# A nanobody on the helical face of a DUF2526 protein

The surface covered by this nanobody lay along the helices of a DUF2526 domain-containing protein, where nonpolar side chains sat among polar and charged ones.

Target sequence: MSHLEEVVTRVDAAIKESVIAHMNELLVELSNDPELSREDRYTQQQRLRNTIAHHGRHHQEEVEARREQLTKNGTIL

Starting nanobody: QVQLQESGGGLVQAGGSLKLSCTASGLGGIPEYMGWFRQIARKKREFVASIFISNNVTNYLDSVKGRFIISRDDAKNTLYLQMNSLKPEDTAVYYCAAFVLGPDGDPYGWAVYWGQGTQVTVSS

Folding the sequences together gives this model.
């Protein structure tokens, strides 16, 4: 199995597992991977990044809906 | 040149609180998101929390949810981590991280930048 094939398998598994901490940690690990080409690294990191973004957005939307119109107008918190 | 500077670490008793800060400069691009990782000696860095810059969506390590709050102050270009109800297992070096797409116009350039770390020690 090539190194790229191994990495793709790990990214697939991490996305299927859907644990935020593990996906972020793999994203960092790939940033330091000397055996991936820049394009292959970018492609796999983008898969993780997109999954992380959608996971967090759905949770945030559920919390906000439950708390009615929780808004942070003019405040970054 | 990118600089991330953490502060706010220290020694605190279990149950106490600390607020970490991270000031960023020279990123060269707009970060996709920023976050906090922590490291116990000789172990891999563990994800703690992240915040997406465009929409303030946050993510947390399950064991810190409800105790830690990540936030930003855009005017000060500063990332925060409010740490409440601290436990001895939270003892670690805490690192600020910035995830930047395309620094210097590189279309394949996902870069992770790190601060120097700040020690947090929670005594029982």
């Amino acid at each position: 199995m090539s190194h790229l094939e191994e990495v793709v398998t790990r990214v697939d598994a991490a996305i299927k597992e859907s644990v935020i901490a593990h996906m972020n940690e793999l994203l960092v690990e790939l940033s330091n991977d000397p055996e991936l080409s820049r394009e292959d690294r970018y492609t796999q990191q983008q898969r993780l990044r997109n999954t992380i973004a959608h996971h967090g957005r759905h949770h945030q939307e559920e919390v906000e809906a439950r708390r009615e119109q929780l808004t942070k107008n003019g405040t970054i918190l | 040149q990118v600089q991330l500077q953490e502060s706010g670490g220290g020694l605190v008793q279990a149950g106490g609180s600390l607020k970490l800060s991270c000031t960023a400069s020279g990123l060269g691009g707009i970060p996709e998101y920023m976050g906090w990782f922590r490291q116990i000696a000789r172990k891999k860095r563990e994800f703690v929390a992240s915040i997406f810059i465009s929409n303030n969506v946050t993510n947390y390590l399950d064991s810190v949810k409800g105790r830690f709050i990540i936030s930003r102050d855009d005017a000060k270009n500063t990332l925060y981590l409010q740490m409440n109800s601290l436990k001895p297992e939270d003892t670690a070096v805490y690192y600020c991280a910035a995830f930047v797409l395309g620094p210097d116009g590189d279309p394949y350039g996902w870069a992770v930048y790190w601060g120097q770390g700040t020690q947090v020690t929670v005594s029982s």

Residues are numbered sequentially along each chain, without an antibody numbering scheme. All structures and binding effects were computed, and none was measured. Each round altered the nanobody and was compared with the best design so far, initially the starting sequence.

## The three CDR loops

Round 1 put phenylalanine in place of Tyr33 in CDR1 and glycine in place of Ser50 in CDR2. The tyrosine had hydrogen-bonded to the target's Asn24 and rested against Leu27, while the serine only grazed Asn24. Predicted binding was much weaker, and the variant could not be placed reliably on the target. Losing the tyrosine hydroxyl may have mattered, but so may the flexibility of glycine.

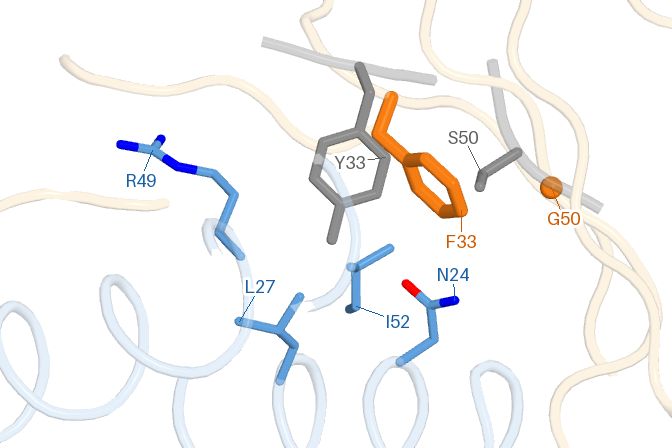
Phenylalanine at 33 and glycine at 50 near the target's Asn24, Leu27, Arg49 and Ile52, with old side chains gray, new ones orange and target residues blue. These views use one predicted model apiece and draw its polar contacts as dashes; the description keeps to bonds found in a majority of the models.

Round 2 tried threonine in place of Pro103, a CDR3 residue with no consistent target contact. Predicted binding was essentially unchanged. Threonine made no lasting contact either, which probably explains the indifference. The starting design was retained.

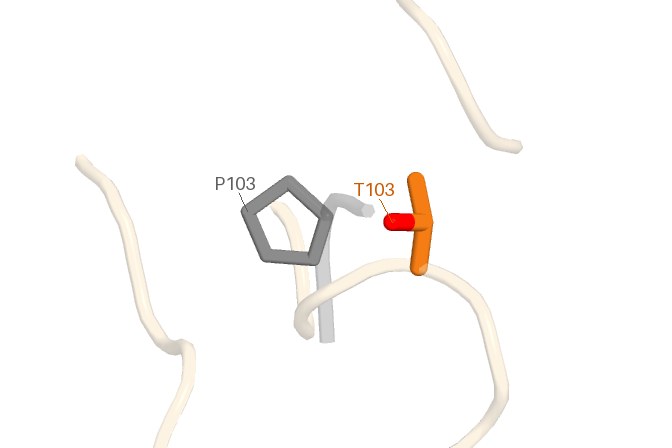
Threonine in place of Pro103, with no target residue near enough to draw.

In round 3, aspartate stood in place of Tyr33 and arginine in place of Tyr108 in CDR3. The first tyrosine had met the target's Asn24 and Leu27, and the second had lain across Arg38, Glu39 and Tyr42. The variant was predicted to bind far more weakly. No dependable pose emerged, though a charge beside nonpolar Leu27 was one plausible liability.

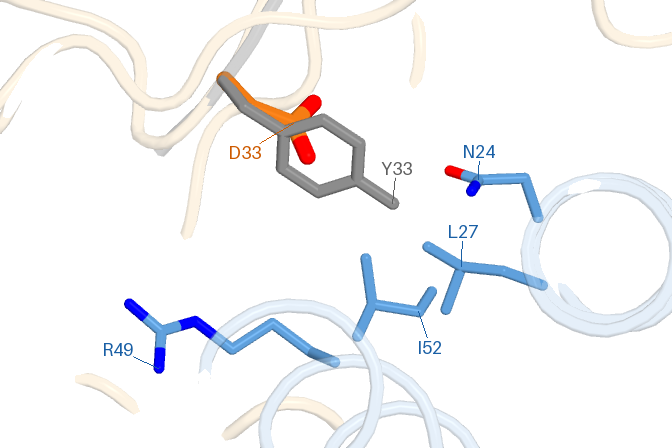
Aspartate at 33, overlaid on the earlier pose, near the target's Asn24, Leu27, Arg49 and Ile52.

Round 4 combined aspartate in place of Ser54 in CDR2 with proline in place of Tyr108. The serine had no steady partner, whereas the tyrosine covered the target's Arg38, Glu39 and Tyr42. Predicted binding was stronger, and this became the best design so far. Asp54 also lacked a steady partner, and Pro108 merely brushed the target's Arg38 and Arg41. The nanobody's Tyr33 settled against Asn24, while its Asp106 lost a salt bridge to Arg38. These contacts did not explain the gain. Proline may have stiffened the loop, or aspartate may have suited the arginine-rich surface.

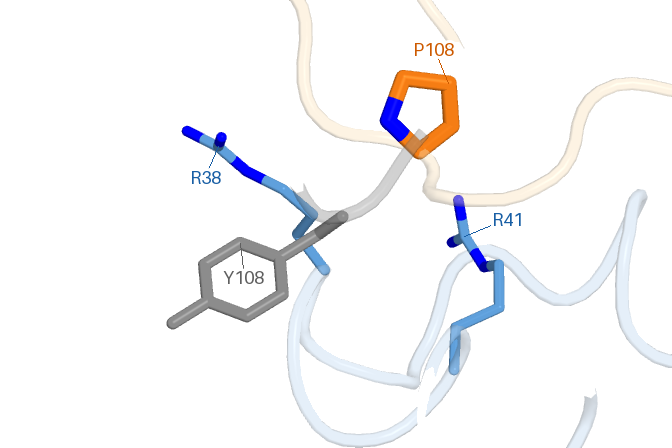
Proline in place of Tyr108 near the target's Arg38 and Arg41, with the old binder overlaid on the new pose.

## CDR2 and the middle of CDR3

Round 5 placed methionine in place of Phe52 in CDR2 and phenylalanine in place of Trp110 in CDR3. Phe52 had pressed against the target's Arg49, Ile52 and Ala53. Trp110 had contacted Tyr42, Gln45 and Arg49, hydrogen-bonding to Gln46 and, through its backbone, to Gln45. The pair weakened predicted binding and was dropped. Methionine no longer reached Arg49, and phenylalanine lay against Leu27, Gln45 and Arg49 without those hydrogen bonds. Either loss could have contributed.

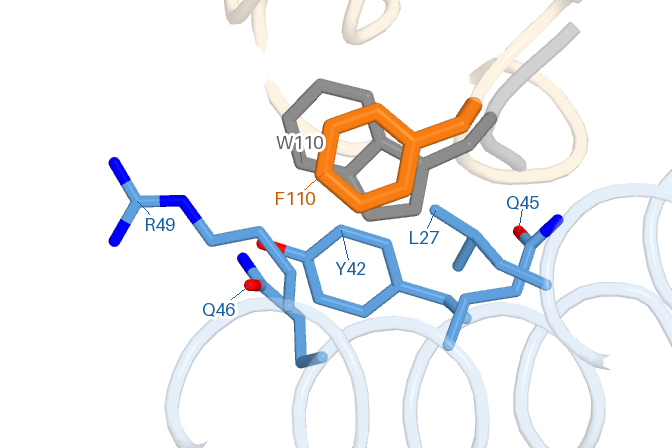
Phenylalanine in place of Trp110 among the target's Leu27, Tyr42, Gln45, Gln46 and Arg49.

Round 6 introduced isoleucine in place of Thr58 and arginine in place of Pro107. The threonine had skimmed the target's Gly56, and the proline backbone had hydrogen-bonded to Arg38. This design was predicted to bind more weakly and was set aside. Isoleucine just reached the target's Gln60, and arginine found no regular partner, so the lost backbone bond was a possible cause.

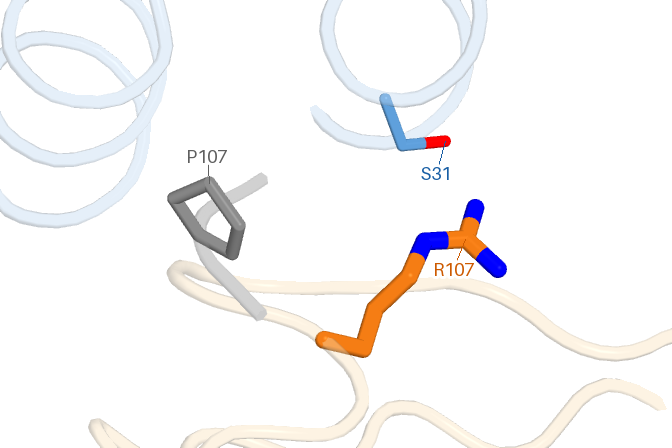
Arginine in place of Pro107 with the target's Ser31, the old binder being overlaid on the new pose.

Round 7 paired phenylalanine in place of Ser50, which lightly touched the target's Asn24, with arginine in place of Pro107, whose backbone bonded to Arg38. Predicted binding became much weaker. Phe50 did contact the target's Ile20 and Ile52, and Arg107 formed a salt bridge with Glu39. However, the nanobody's Tyr33 lost its packing against Asn24, and Phe52 lost Arg49. The added bulk may have displaced its neighbours, showing how new contacts can come at the expense of existing ones.

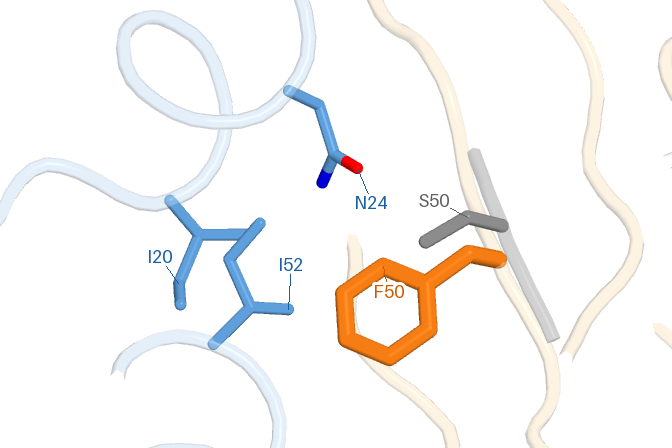
Phenylalanine in place of Ser50 beside the target's Ile20, Asn24 and Ile52.

Round 8 used serine in place of Phe52 and glutamate in place of Pro108. The phenylalanine had covered the target's Arg49, Ile52 and Ala53, while the proline sat at the edge of Arg38 and Arg41. The result was far weaker predicted binding, with no trustworthy pose. Serine presumably left a nonpolar patch uncovered, although removing the proline could also have changed the loop.

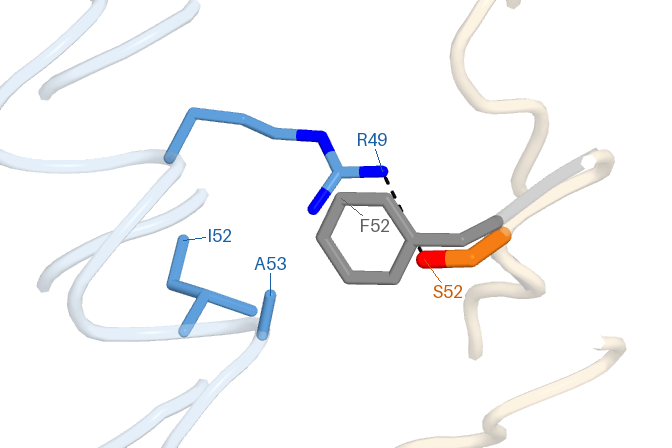
Serine in place of Phe52 near the target's Arg49, Ile52 and Ala53.

Round 9 made one substitution, serine in place of Gly109, which had faint contacts with the target's Arg38, Tyr42 and Gln45. The nanobody was predicted to bind more tightly, and the serine was carried forward. It brushed the same residues plus Arg41, while the nanobody's Glu32 lost its salt bridge to Arg49. With so little new contact, the benefit may have come from restricting the backbone next to Trp110.

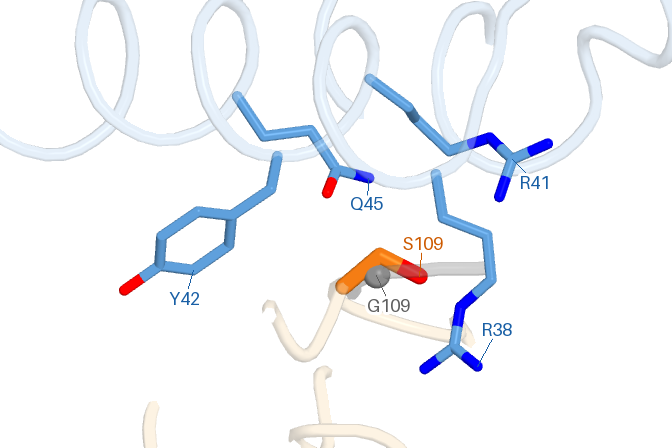
Serine in place of Gly109 near the target's Arg38, Arg41, Tyr42 and Gln45.

## Aromatic side chains across the helices

Round 10 set leucine in place of Trp110 and alanine in place of Val112. In the best design so far, the tryptophan leaned on the target's Leu27 and Arg49 and made a backbone hydrogen bond to Gln45, while the valine touched Ser31. Predicted binding was far weaker, and the pose was uncertain. Shrinking both side chains probably removed too much of the CDR3 contact surface.

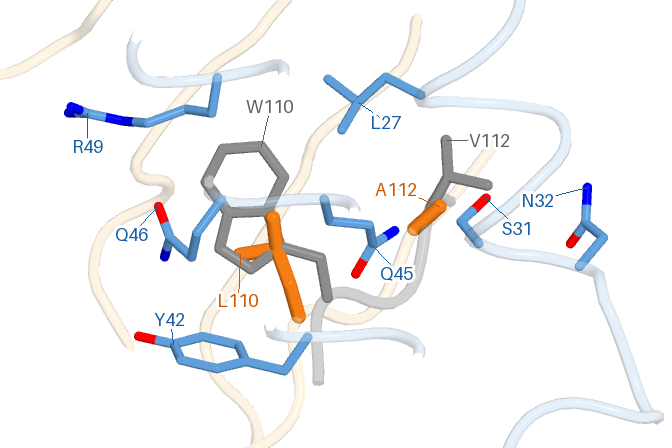
Leucine at 110 and alanine at 112 near the target's Leu27, Ser31, Asn32, Tyr42, Gln45, Gln46 and Arg49.

Round 11 joined isoleucine in place of Phe52 to leucine in place of Trp110. Both rings had met the target's Arg49, with Phe52 also covering Ile52 and Ala53, and Trp110 reaching Leu27 and Gln45. This variant was predicted to bind much more weakly. The isoleucine kept only Ala53, and the leucine kept Leu27 and Gln45. The nanobody's Glu32 regained its salt bridge, but Tyr33 left Leu27. Neither replacement lay against Arg49, suggesting that branched side chains were poor stand-ins for broad rings here.

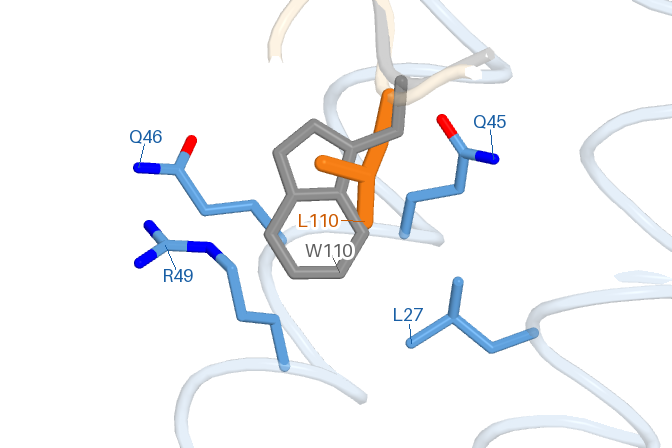
Leucine in place of Trp110 near the target's Leu27, Gln45, Gln46 and Arg49.

Round 12 tested isoleucine in place of Phe52 alongside arginine in place of Pro107. The ring had spanned the target's Arg49, Ile52 and Ala53, and the proline now rested on Glu39. Predicted binding came out much weaker. Isoleucine again held only Ala53, and arginine bridged to Glu39 but crowded the like-charged Arg38. The nanobody's Asp54 gained a salt bridge to Arg49, while Trp110 lost its backbone bond to Gln45. The new charge pairs apparently could not offset the losses.

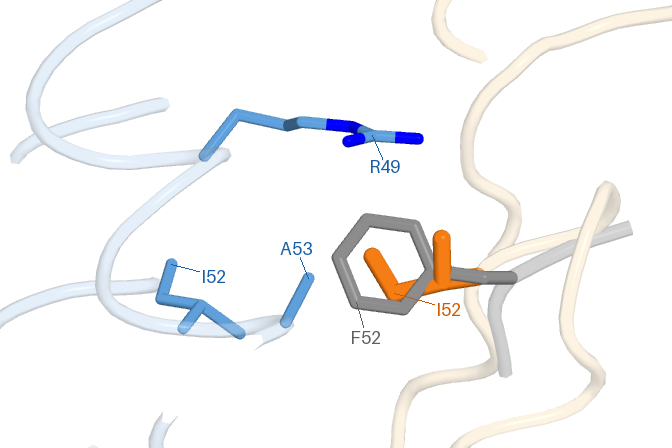
Isoleucine in place of Phe52 near the target's Arg49, Ile52 and Ala53.

Round 13 brought tryptophan in place of Tyr33 and leucine in place of Phe99 in CDR3. Both original rings had contacted the target's Leu27, with Tyr33 also bonding to Asn24 and Phe99 touching Val28. Much weaker binding was predicted. Tryptophan kept a hydrogen bond to Asn24 but moved from Leu27 to Val28, and leucine touched only Leu27. The original pair probably fitted this nonpolar patch more closely.

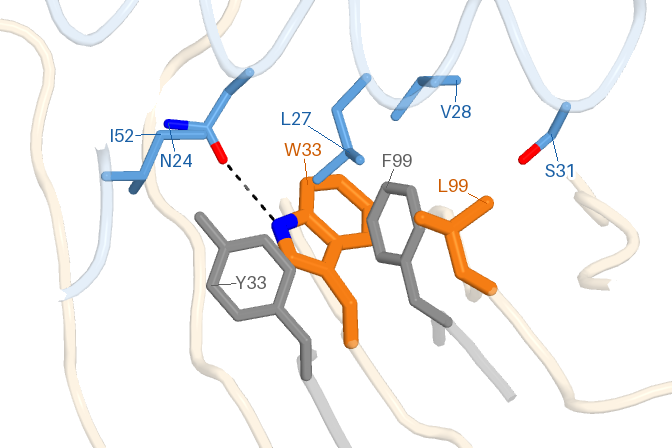
Tryptophan at 33 and leucine at 99 near the target's Asn24, Leu27, Val28, Ser31 and Ile52.

## The loops around Tyr42 and Arg49 of the target

Round 14 put tryptophan in place of Pro108, which now lay against the target's Tyr42, and glycine in place of Ser109, which grazed Arg38, Arg41, Tyr42 and Gln45. Predicted binding was weaker, so proline and serine stayed. Tryptophan covered Arg38, Glu39 and Tyr42, glycine had no steady contact, and the nanobody's Glu32 and Asp106 recovered their salt bridges. Yet Pro107 left Glu39, and Trp110 lost its backbone bond to Gln45. Loop shape may have mattered more than added contact.

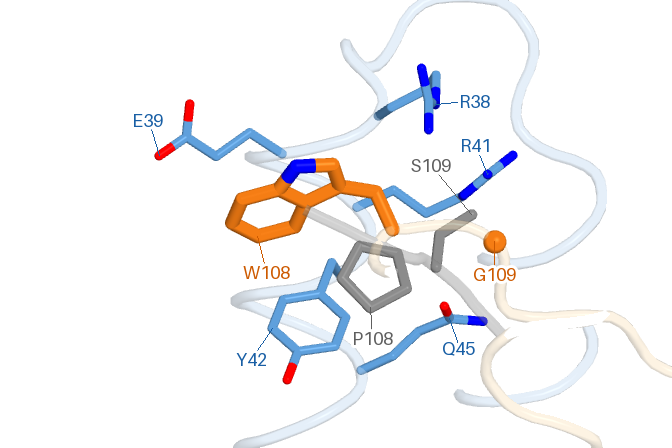
Tryptophan at 108 and glycine at 109 near the target's Arg38, Glu39, Arg41, Tyr42 and Gln45.

Round 15 tried aspartate in place of Glu32 in CDR1 and leucine in place of Asn55 in CDR2. The old residues had only glancing contacts, with the target's Arg49 and Arg57 respectively. The variant was predicted to bind more tightly and became the best design so far. Asp32 formed a salt bridge with Arg49, and Leu55 brushed Ala53 and Arg57. New hydrogen bonds linked the nanobody's Asn56 backbone to Gln60, Asn59 to the Ile52 backbone, and Trp110 to Gln46. The shorter acid may have held Arg49 better, but the two substitutions were not tested separately.

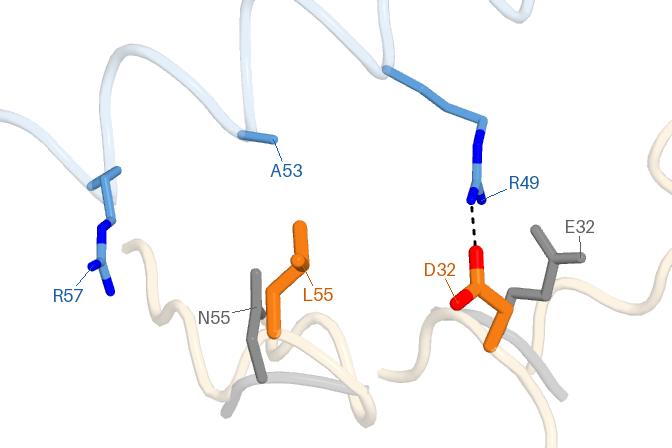
Aspartate at 32 and leucine at 55 near the target's Arg49, Ala53 and Arg57.

Round 16 had isoleucine in place of Leu101, a CDR3 residue resting on the target's Tyr42. Predicted binding was far weaker, and leucine was kept. Isoleucine made no steady contact. Although the nanobody's Ser109 gained a hydrogen bond to Arg38, Asn59 lost its bonds to the target backbone and Trp110 lost its backbone bond to Gln45. Isoleucine branches closer to the main chain than leucine, which may have disturbed the loop and the wider fit.

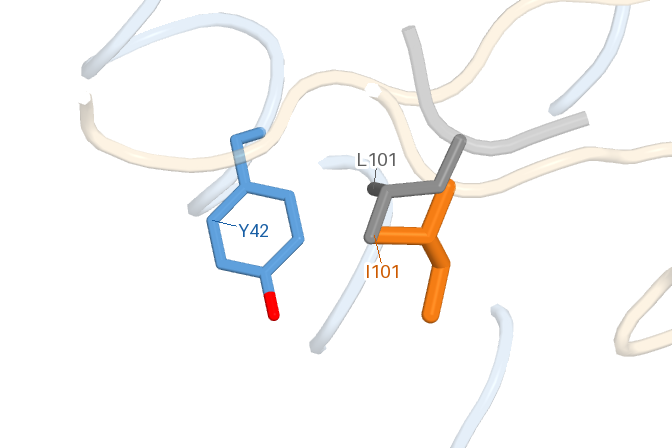
Isoleucine in place of Leu101 beside the target's Tyr42.

Round 17 tested phenylalanine in place of Trp110 alone. The tryptophan had lain against the target's Tyr42, Gln45 and Arg49, with a hydrogen bond to Gln46 and a backbone bond to Gln45. The design was predicted to bind more weakly and was not kept. Phenylalanine preserved the packing and the backbone bond, but touched Gln46 without hydrogen-bonding to it. The missing indole NH and the smaller ring were the likely reasons.

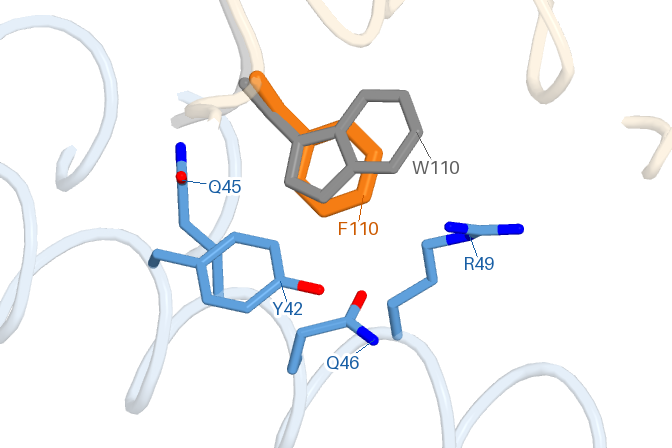
Phenylalanine in place of Trp110 among the target's Tyr42, Gln45, Gln46 and Arg49.

Round 18 put leucine in place of Trp110, removing the ring that met the target's Tyr42, Gln45, Gln46 and Arg49. Predicted binding was weaker. Leucine retained only Gln45, through packing and the backbone bond, and the nanobody's Asn59 lost its bonds to the target backbone. Like phenylalanine, leucine apparently could not match tryptophan's combination of breadth and hydrogen bonding.

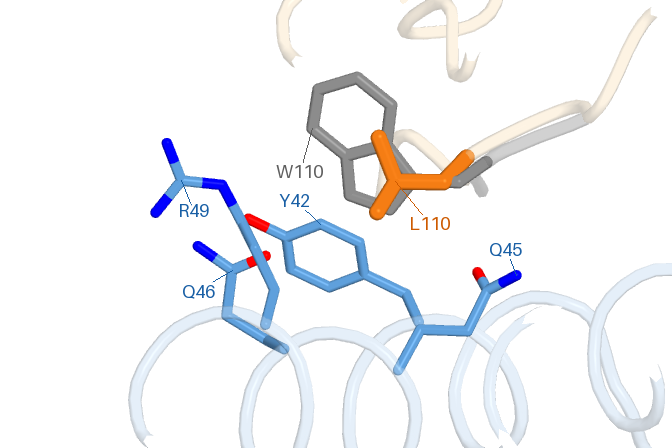
Leucine in place of Trp110 among the target's Tyr42, Gln45, Gln46 and Arg49.

## The whole interface

The best design overall came from round 15 and carried Asp32, Asp54, Leu55, Pro108 and Ser109. It was predicted to bind much more tightly than the starting nanobody, with a confidently modelled interface.

Final nanobody: QVQLQESGGGLVQAGGSLKLSCTASGLGGIPDYMGWFRQIARKKREFVASIFIDLNVTNYLDSVKGRFIISRDDAKNTLYLQMNSLKPEDTAVYYCAAFVLGPDGDPPSWAVYWGQGTQVTVSS

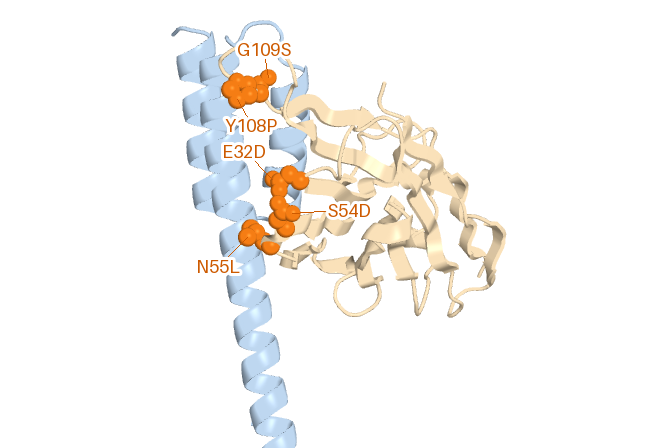
The final complex, with the target pale blue, the binder pale orange and side chains that differ from the start as orange spheres.

The predictions favored keeping the nanobody's Trp110 against the target's Tyr42, Gln45, Gln46 and Arg49, with Leu101 beside Tyr42 and serine rather than glycine at 109. Single substitutions supported each of these. Paired substitutions pointed less directly to the nanobody's Tyr33 and Phe99 over the target's Asn24, Leu27 and Val28, Phe52 over Arg49, Ile52 and Ala53, a short acid at 32 facing Arg49, and prolines at 107 and 108. The framework residues Phe37, Phe47 and Trp114 covered the target between Ile20 and Val28 but were never varied.

The changes to avoid, on these predictions, were shrinking the rings at nanobody positions 52 and 110, putting isoleucine at 101, and probably adding bulk at 50 or arginine at 107. The modelled target favored well-fitted aromatic side chains on its helices, supported by hydrogen bonds, and an extra salt bridge did not make up for disturbing them.